Researcher: How does an antibody grip a surface where lysines and arginines sit among acidic, polar and hydrophobic side chains? That is the problem at this mostly beta-strand site on FabZ, the 3-hydroxyacyl-[acyl-carrier-protein] dehydratase of Wolbachia pipientis wMel.

The target is: MQFNISDIIKTLPHSYPFLLVDRVIECDPGKSIKAIKNVTFNEPFFIGHFPGHPIMPGVLIIESLAQASAICVLGKETIENKVVYLRSIENAKFRKLVTPGDTLILQANIQSVCLGVYKFRCIASVSEEKVAEATISAVLQNK

The starting antibody Fv is: VH: QITLKESGPTLVKPTQTLTLTCTFSGFSLSTSSYNSSWIRQPPGKALEWLASILASGIKYYNPSLKSRLTVTKDTSKNQVVLTMTNMDPVDTATYYCAREFVTDIDYWGQGTLVTVSS VL: DIQMTQSPSSLSTSVGDRVTITCRASQDIDDYLAWYQQKPGKAPKLLIYDADTLESGVASRFSGSGSGTDFTFTISSLQPEDVATYFCQQYYKRPWTFGQGTKLEIK

Here is the predicted structure of the unmutated complex.
């Protein structure tokens, strides 16, 4: 299952400049996802992070992984009756800097689902090398 | 439920070619970002990685065995196939297929014992 | 190839004891190291990946630490069901390579 940007906009409540997933290249709904975030020189966060020295903030790499995970859970359904809250970020590791011109590959694998809590193992890569990873837990609730 | 199951002959003669099939259930090779690999374990000895085939179709082989190994993937059957030529009694081992999430193995098959003898 | 040297090769101890197993890589592998548990006639089961991260569904008495070349696996309080062989594996650089294993038994 693949998502273009129009599909992603319909799936997630996020919008510019906080929507941080450009494409989904593979998704097994509720199980795993592989998505793309292109990191360009024009990203708004480079204004402050850091002046003259553009580096994507590690926490925004984690946010990109969380958004990919949410797409995996929701599938191609509308979000109008659902809310996803970030519950925890565990075992976060930042391995390499991410700079303008990089393409992030965002991969998430469901580890468990218990009482509405979804736990994902998440890895972000550039050129097949890990740049960040974490275990991300989220809660899916009705509004 | 994710499962991996190895199938193929349990007895081969020296010089024959071994063909093993791994059948995946609970996820799809066509829609998955997972890689797959083959590992063997001779009786009482350490595990030895043989080959990997990535979701992209890229293949890697253990250099010490590269000339004898071929790995292929059939996404329509949800299967990965290992072929190993010129079998020898030292190749007697339990052969496992496995799933990799990016780099590390998260699920193993039950394994199949392959005995190479006259 | 990256060689993995595991110590000790066998260990016999009592229920409730702390167990420590070490693994040394022949070169810097960052933290790209996994620990597996293997019971006789069974496939290895992943316990720990990235040297220190517990796999989902694995008991909290298992832990790992280290980076670079020296790694430690610990069982805080040995249980009867922990009788098995334990292996490390590096996934920093192909070919993937494994430690020779540590056979853990109860006295």
């Amino acid at each position: 299952m693949q998502f273009n940007i129009s599909d992603i906009i319909k799936t997630l409540p996020h919008s510019y400049p906080f929507l941080l997933v450009d494409r989904v290249i593979e998704c097994d709904p509720g199980k795993s996802i592989k998505a793309i975030k292109n990191v360009t020189f024009n990203e708004p966060f480079f204004i402050g992070h850091f002046p003259g020295h553009p580096i994507m903030p590690g926490v925004l790499i984690i946010e990109s992984l969380a958004q990919a995970s949410a797409i995996c859970v929701l599938g191609k359904e509308t979000i109008e009756n659902k809310v996803v809250y970030l519950r925890s970020i565990e075992n976060a590791k930042f391995r390499k800097l991410v700079t303008p011109g990089d393409t992030l590959i965002l991969q998430a694998n469901i580890q468990s689902v218990c009482l509405g809590v979804y736990k994902f193992r998440c890895i972000a890569s550039v050129s097949e090398e890990k740049v960040a990873e974490a275990t991300i837990s989220a809660v899916l609730q009705n509004k | 439920q994710i499962t991996l199951k190895e199938s193929g002959p349990t007895l081969v003669k020296p010089t024959q070619t071994l063909t093993l099939t791994c059948t995946f259930s609970g996820f799809s090779l066509s829609t998955s970002s997972y890689n797959s690999s083959w590992i063997r374990q001779p009786p009482g000895k350490a595990l030895e990685w043989l080959a990997s085939i990535l979701a992209s179709g890229i293949k890697y082989y253990n250099p010490s065995l590269k000339s004898r190994l071929t790995v292929t993937k059939d996404t329509s059957k949800n299967q990965v196939v290992l072929t190993m030529t010129n079998m020898d009694p030292v190749d007697t081992a339990t052969y496992y297929c496995a799933r990799e999430f990016v780099t590390d193995i998260d699920y193993w098959g039950q394994g199949t014992l392959v005995t190479v003898s006259s | 190839d990256i060689q993995m040297t595991q110590s000790p090769s066998s260990l016999s101890t009592s229920v409730g004891d702390r167990v420590t197993i070490t693994c040394r890589a022949s070169q810097d592998i960052d933290d790209y190291l996994a620990w597996y548990q293997q019971k006789p006639g069974k496939a290895p089961k992943l316990l720990i990946y990235d040297a220190d991260t517990l796999e989902s569904g694995v008991a909290s008495r298992f832990s790992g630490s280290g980076s670079g070349t020296d790694f430690t696996f610990t069982i805080s309080s040995l249980q009867p069901e922990d009788v098995a062989t334990y292996f490390c594996q590096q996934y920093y650089k192909r070919p993937w390579t494994f430690g020779q294993g540590t056979k853990l038994e109860i006295k």

Modeller: Every structure and binding outcome here is computed rather than measured. Numbering is sequential along each chain, and the parent sequence means the best design so far.

Researcher: Heavy Asp104, in CDR-H3, forms a salt bridge with target Arg121. What consequence does D104T have for binding?

Modeller: Essentially none is predicted, so the parent sequence stays. Threonine hydrogen-bonds to that arginine and rests against it, perhaps compensating for the lost charge pair.

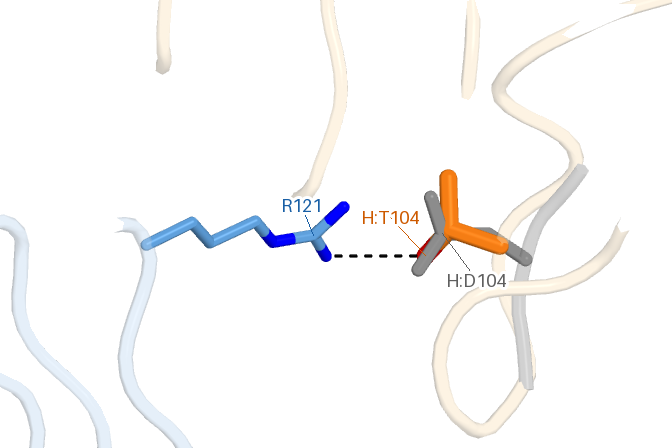
Heavy D104T beside target Arg121, with the old side chain gray, the new one orange and the target blue. Throughout, dashed lines are the polar contacts of just the one model drawn; only those that persist from model to model count as bonds in the text.

Researcher: Heavy Thr31, in CDR-H1, grazes target Glu26. Gain, loss or no change from T31K?

Modeller: No real predicted change, and it is not kept. Lysine only brushes target Glu26, Cys27 and Asp28, apparently too peripheral to form a salt bridge.

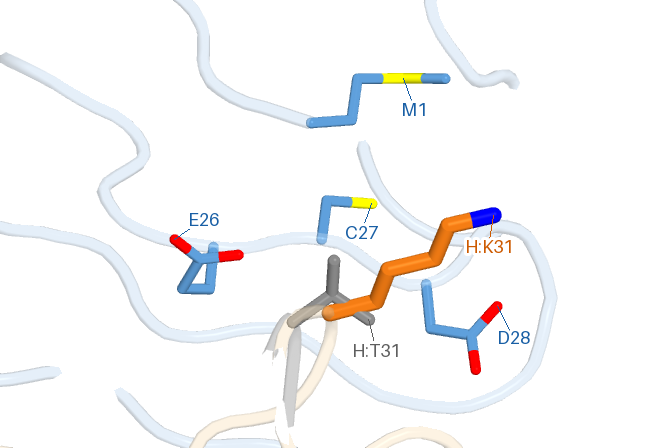
Heavy T31K with target Glu26, Cys27 and Asp28.

Researcher: Light Tyr32, in CDR-L1, lies against target Arg95 and Lys130. In what direction, if any, would Y32W move binding?

Modeller: Downward in the prediction, so tyrosine stays. Tryptophan touches the arginine but loses the lysine. The larger ring may fit less well, despite new CDR-H1 contacts elsewhere.

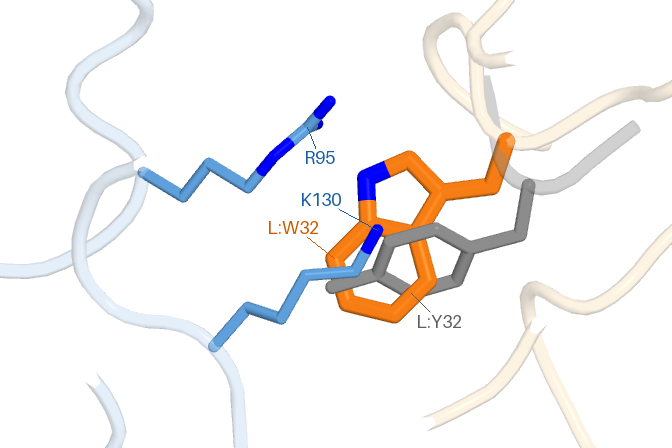
Light Y32W with target Arg95 and Lys130.

Researcher: Heavy Ser33, in CDR-H1, touches target Lys34, and heavy Asp104 pairs with target Arg121. What do S33I and D104T together do?

Modeller: Predicted binding becomes stronger, and this candidate becomes the parent sequence. Isoleucine spreads across target Glu26, Ser32, Ile33, Lys34 and Gln107, while threonine hydrogen-bonds to the arginine. Since D104T alone is neutral, isoleucine probably supplies the gain by covering surface that serine cannot reach.

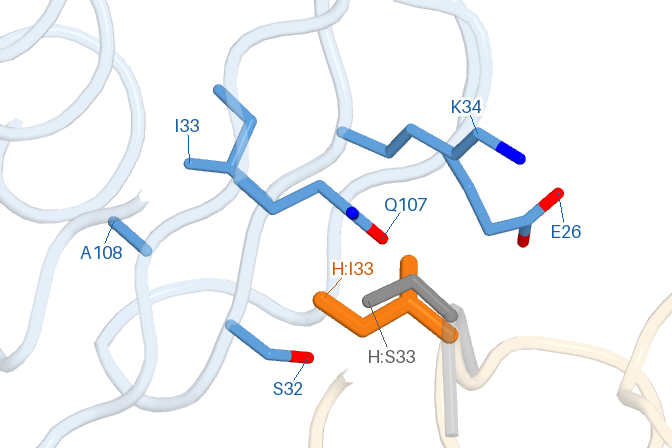
Heavy S33I with target Glu26, Ser32, Ile33, Lys34 and Gln107.

Researcher: Heavy Ile33 now covers that patch, and light Ser56, in CDR-L2, touches target Gln111. Gain, loss or no change from heavy I33K with light S56Q?

Modeller: A large predicted loss, so both are dropped. Lysine hydrogen-bonds to target Ser32 but leaves target Gln107, glutamine keeps serine's contact, and several binder aromatics lose some packing. Placing a charge near target Lys34 may be costly, though neither mutation is isolated.

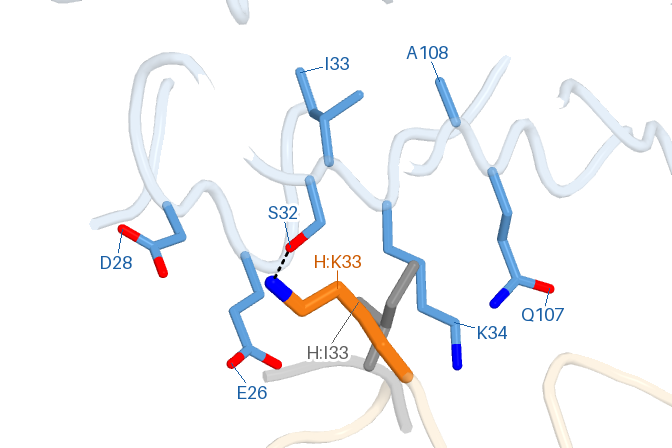
Heavy I33K with target Glu26, Ser32, Ile33 and Lys34.

Researcher: Heavy Tyr34, in CDR-H1, touches target Ser32 and hydrogen-bonds to target Asn109. Heavy Phe101, in CDR-H3, sits on target Gln107, Ala108, Asn109, Arg121 and Ile123. Which way would Y34L with F101Y move binding?

Modeller: Sharply downward in the prediction, and neither is kept. The antibody cannot be placed reliably, so new contacts offer no explanation. Leucine cannot make tyrosine's hydrogen bond, and an added hydroxyl might crowd the phenylalanine site.

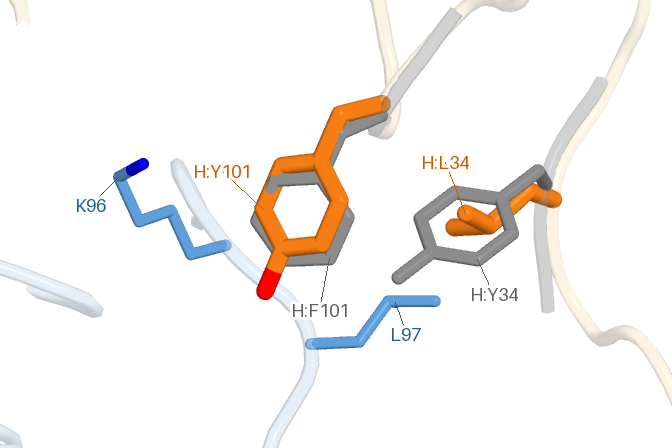
Heavy Y34L and F101Y, with the old binder overlaid on the new pose, and target Lys96 and Leu97.

Researcher: Light Tyr32 still rests on target Arg95 and Lys130. What consequence does Y32E have?

Modeller: Modelled binding becomes stronger, and the mutation joins the parent sequence. Glutamate forms a salt bridge with target Lys130, replacing the one from light Asp50. Heavy Val102 and Thr103 also engage that lysine, so the benefit may come from surrounding it more fully.

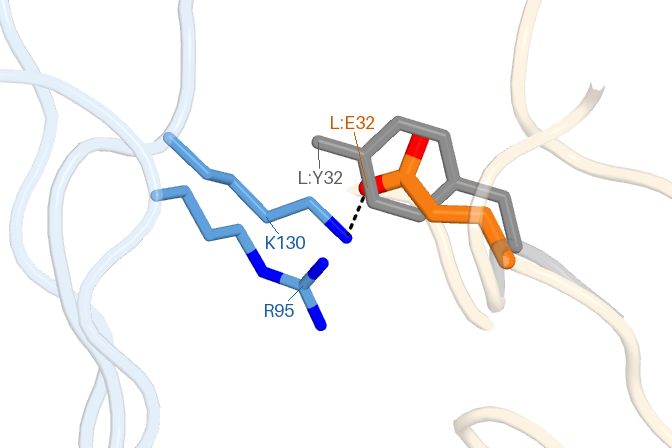
Light Y32E with target Arg95 and Lys130.

Researcher: Heavy Ile33 covers target Glu26, Ser32, Ile33 and Lys34, while heavy Tyr34 meets target Ser32 and Asn109. Gain, loss or no change from I33D with Y34E?

Modeller: A large computed loss, with no dependable pose, so the parent sequence stands. Adjacent acids plausibly sacrifice packing and resist giving up water, but their separate effects are unknown.

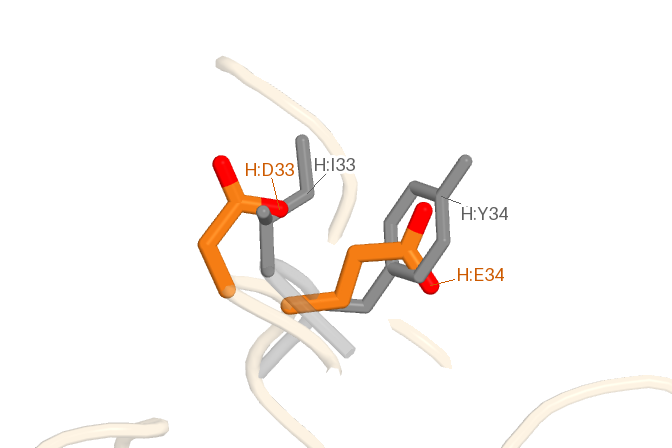
Heavy I33D and Y34E, with the old binder overlaid on the new pose and no target residue close enough to draw.

Researcher: Heavy Phe101 sits on its patch around target Asn109 and Ile123, and heavy Thr104 hydrogen-bonds to target Arg121. In what direction would F101L with T104W move binding?

Modeller: Far downward, as modelled, and both are discarded. The placement is uncertain. Leucine may underfill the ring's space, tryptophan may crowd the arginine, or both.

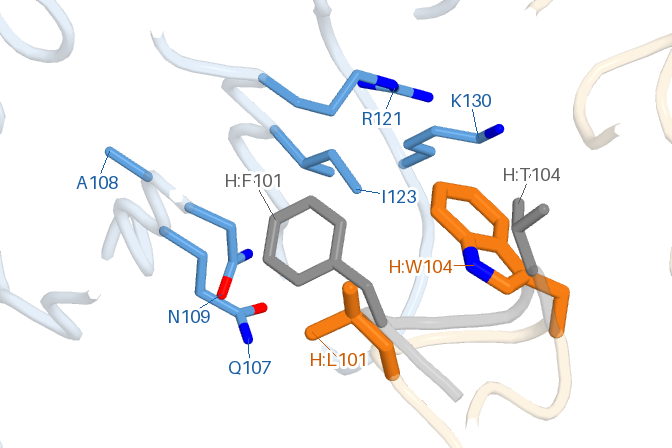
Heavy F101L and T104W with target Gln107, Asn109, Arg121 and Ile123.

Researcher: Heavy Tyr34 and Phe101 both contact target Asn109. What do Y34W and F101Q do to binding?

Modeller: Predicted binding becomes much weaker, so neither is retained. No trustworthy pose emerges. Tryptophan lacks tyrosine's hydroxyl and glutamine lacks phenylalanine's flat hydrophobic face, and either difference could matter.

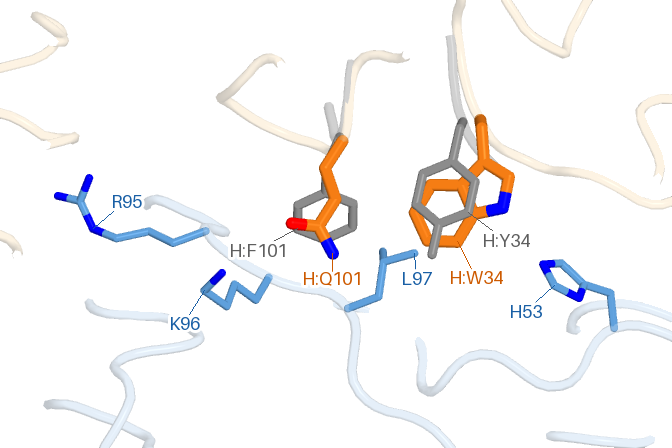
Heavy Y34W and F101Q, with the old binder overlaid on the new pose, and target His53, Arg95, Lys96 and Leu97.

Researcher: Heavy Tyr60, in CDR-H2, only skims target Glu128. Gain, loss or no change from Y60R?

Modeller: No appreciable change is predicted, and tyrosine stays. Arginine finds no lasting partner, suggesting that an opposite charge nearby is not enough.

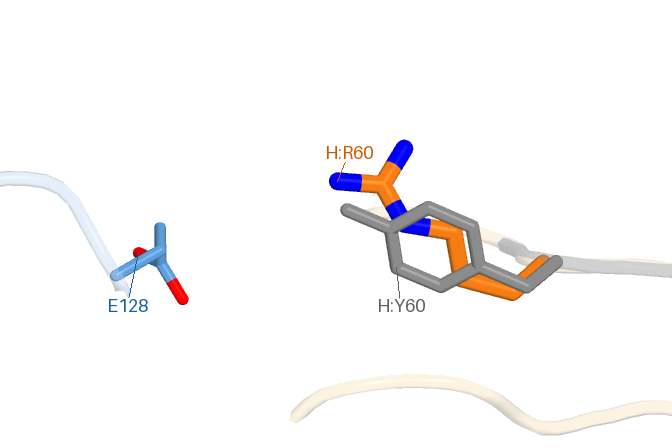
Heavy Y60R with target Glu128.

Researcher: Light Tyr49, in the framework, leans on target Arg121. Light Asp50, in CDR-L2, pairs with target Arg95, makes a backbone hydrogen bond with target Lys93 and lies near the like-charged target Glu133. Which way would Y49R with D50K move binding?

Modeller: Steeply downward in the prediction, so both are rejected. Without a reliable pose the reason is tentative, but repulsion from this basic patch could outweigh any relief near the glutamate.

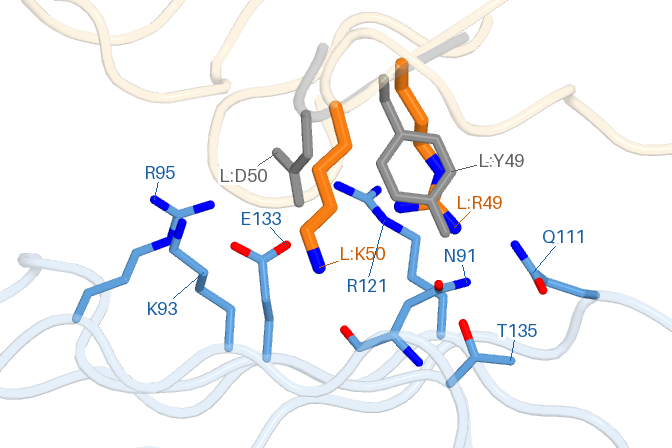
Light Y49R and D50K with target Lys93, Arg95, Arg121 and Glu133.

Researcher: Heavy Thr104 hydrogen-bonds to target Arg121. What consequence does T104Q have?

Modeller: Computed binding is about unchanged, so threonine remains. Glutamine rests against the arginine without the hydrogen bond, suggesting that this position accepts several kinds of polar side chain.

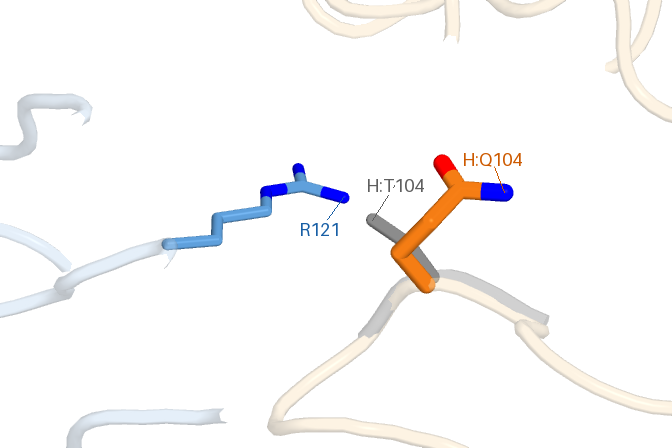
Heavy T104Q with target Arg121.

Researcher: Light Trp96, in CDR-L3, has no persistent target contact. Gain, loss or no change from W96Y?

Modeller: No change to speak of is predicted, and the parent sequence holds. Tyrosine makes no stable contact either, which probably explains the indifference.

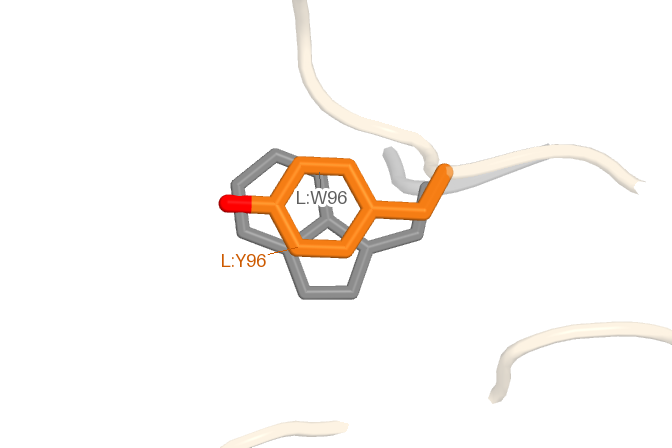
Light W96Y, with no target residue close enough to draw.

Researcher: Light Thr53, in CDR-L2, lightly touches target Asn91 and Lys93. In what direction, if any, would T53Y move binding?

Modeller: Predicted binding stays roughly put, so the mutation is left out. Tyrosine hydrogen-bonds to target Glu90 and also contacts target Asn91 and Thr135. Light Asp50 exchanges one hydrogen bond for another and heavy Ile33 loses some packing, so gains and losses may cancel.

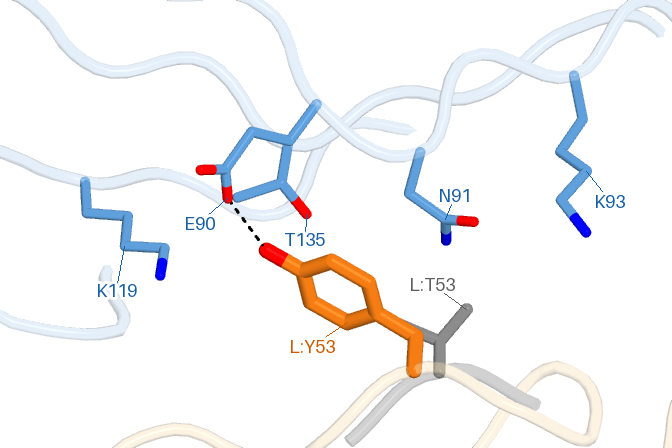
Light T53Y with target Glu90, Asn91, Lys93 and Thr135.

Researcher: Heavy Thr103, in CDR-H3, hydrogen-bonds to target Lys130. What does T103D do to binding?

Modeller: Predicted binding becomes slightly stronger, and this candidate is the new parent sequence. Aspartate lies against the lysine and forms a salt bridge, probably adding charge attraction to an existing contact.

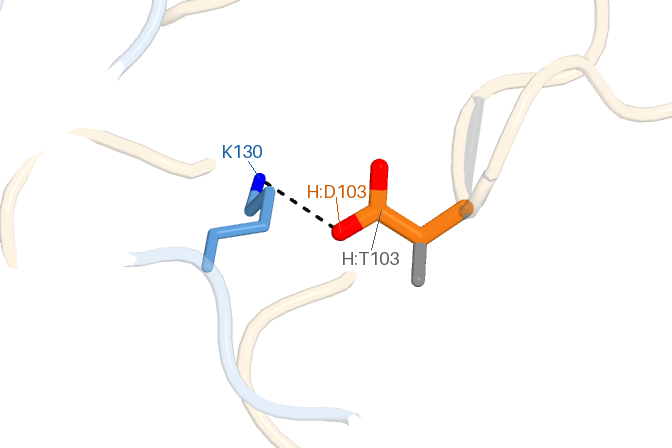
Heavy T103D with target Lys130.

Researcher: Light Glu32 also pairs with target Lys130. Gain, loss or no change from the reversion E32Y?

Modeller: No clear change in the prediction, so glutamate stays. Tyrosine again touches target Arg95 and Lys130, and light Asp50 regains its bridge to the lysine, while light Asp30 loses its bridge to the arginine. With heavy Asp103 now serving the lysine, glutamate may matter less than before.

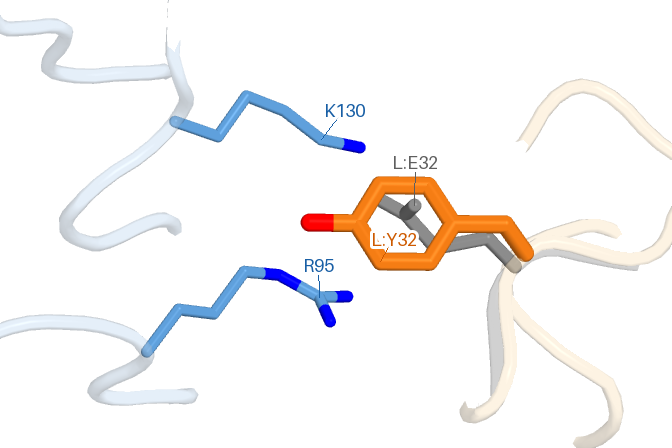
Light E32Y with target Arg95 and Lys130.

Researcher: Which design is best overall?

Modeller: The one carrying heavy S33I, T103D and D104T with light Y32E. It is predicted to bind far better than the start, with a confidently modelled interface.

Its sequence is: VH: QITLKESGPTLVKPTQTLTLTCTFSGFSLSTSIYNSSWIRQPPGKALEWLASILASGIKYYNPSLKSRLTVTKDTSKNQVVLTMTNMDPVDTATYYCAREFVDTIDYWGQGTLVTVSS VL: DIQMTQSPSSLSTSVGDRVTITCRASQDIDDELAWYQQKPGKAPKLLIYDADTLESGVASRFSGSGSGTDFTFTISSLQPEDVATYFCQQYYKRPWTFGQGTKLEIK

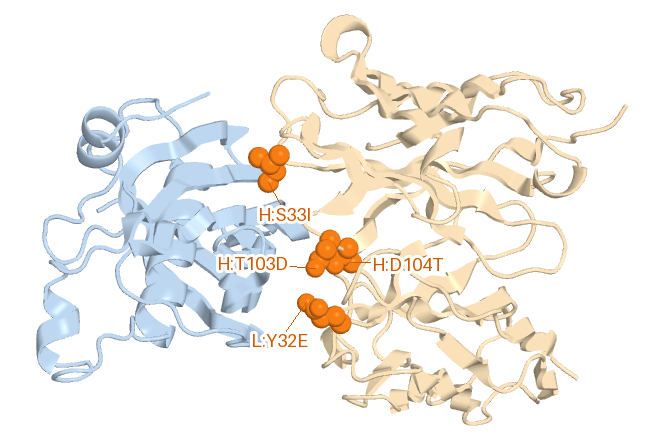
The whole final complex, with the target pale blue, the binder pale orange and side chains that differ from the start as orange spheres.

Researcher: What does this target want from a binder?

Modeller: The predictions favor hydrophobic packing on the strands and acids facing the basic patch. For packing, they favor isoleucine at heavy 33, against the target strand around Ile33, with heavy Tyr34 hydrogen-bonding to target Asn109 and heavy Phe101 and Val102 on target Ile123. The case for those two aromatics rests on their contacts and on paired mutations only.

For charge, they favor keeping light Asp30, Asp31, Asp50 and Asp52 around target Lys93 and Arg95, and giving target Lys130 an acid at heavy 103 or light 32, whose benefits seem to overlap. Heavy 104 accepts aspartate, threonine or glutamine beside target Arg121.

They argue against tryptophan at light 32 and, from paired mutations, against charges at heavy 33, replacing heavy Tyr34 or Phe101, and basic residues at light 49 and 50. Mutations at the fringe bring little predicted benefit.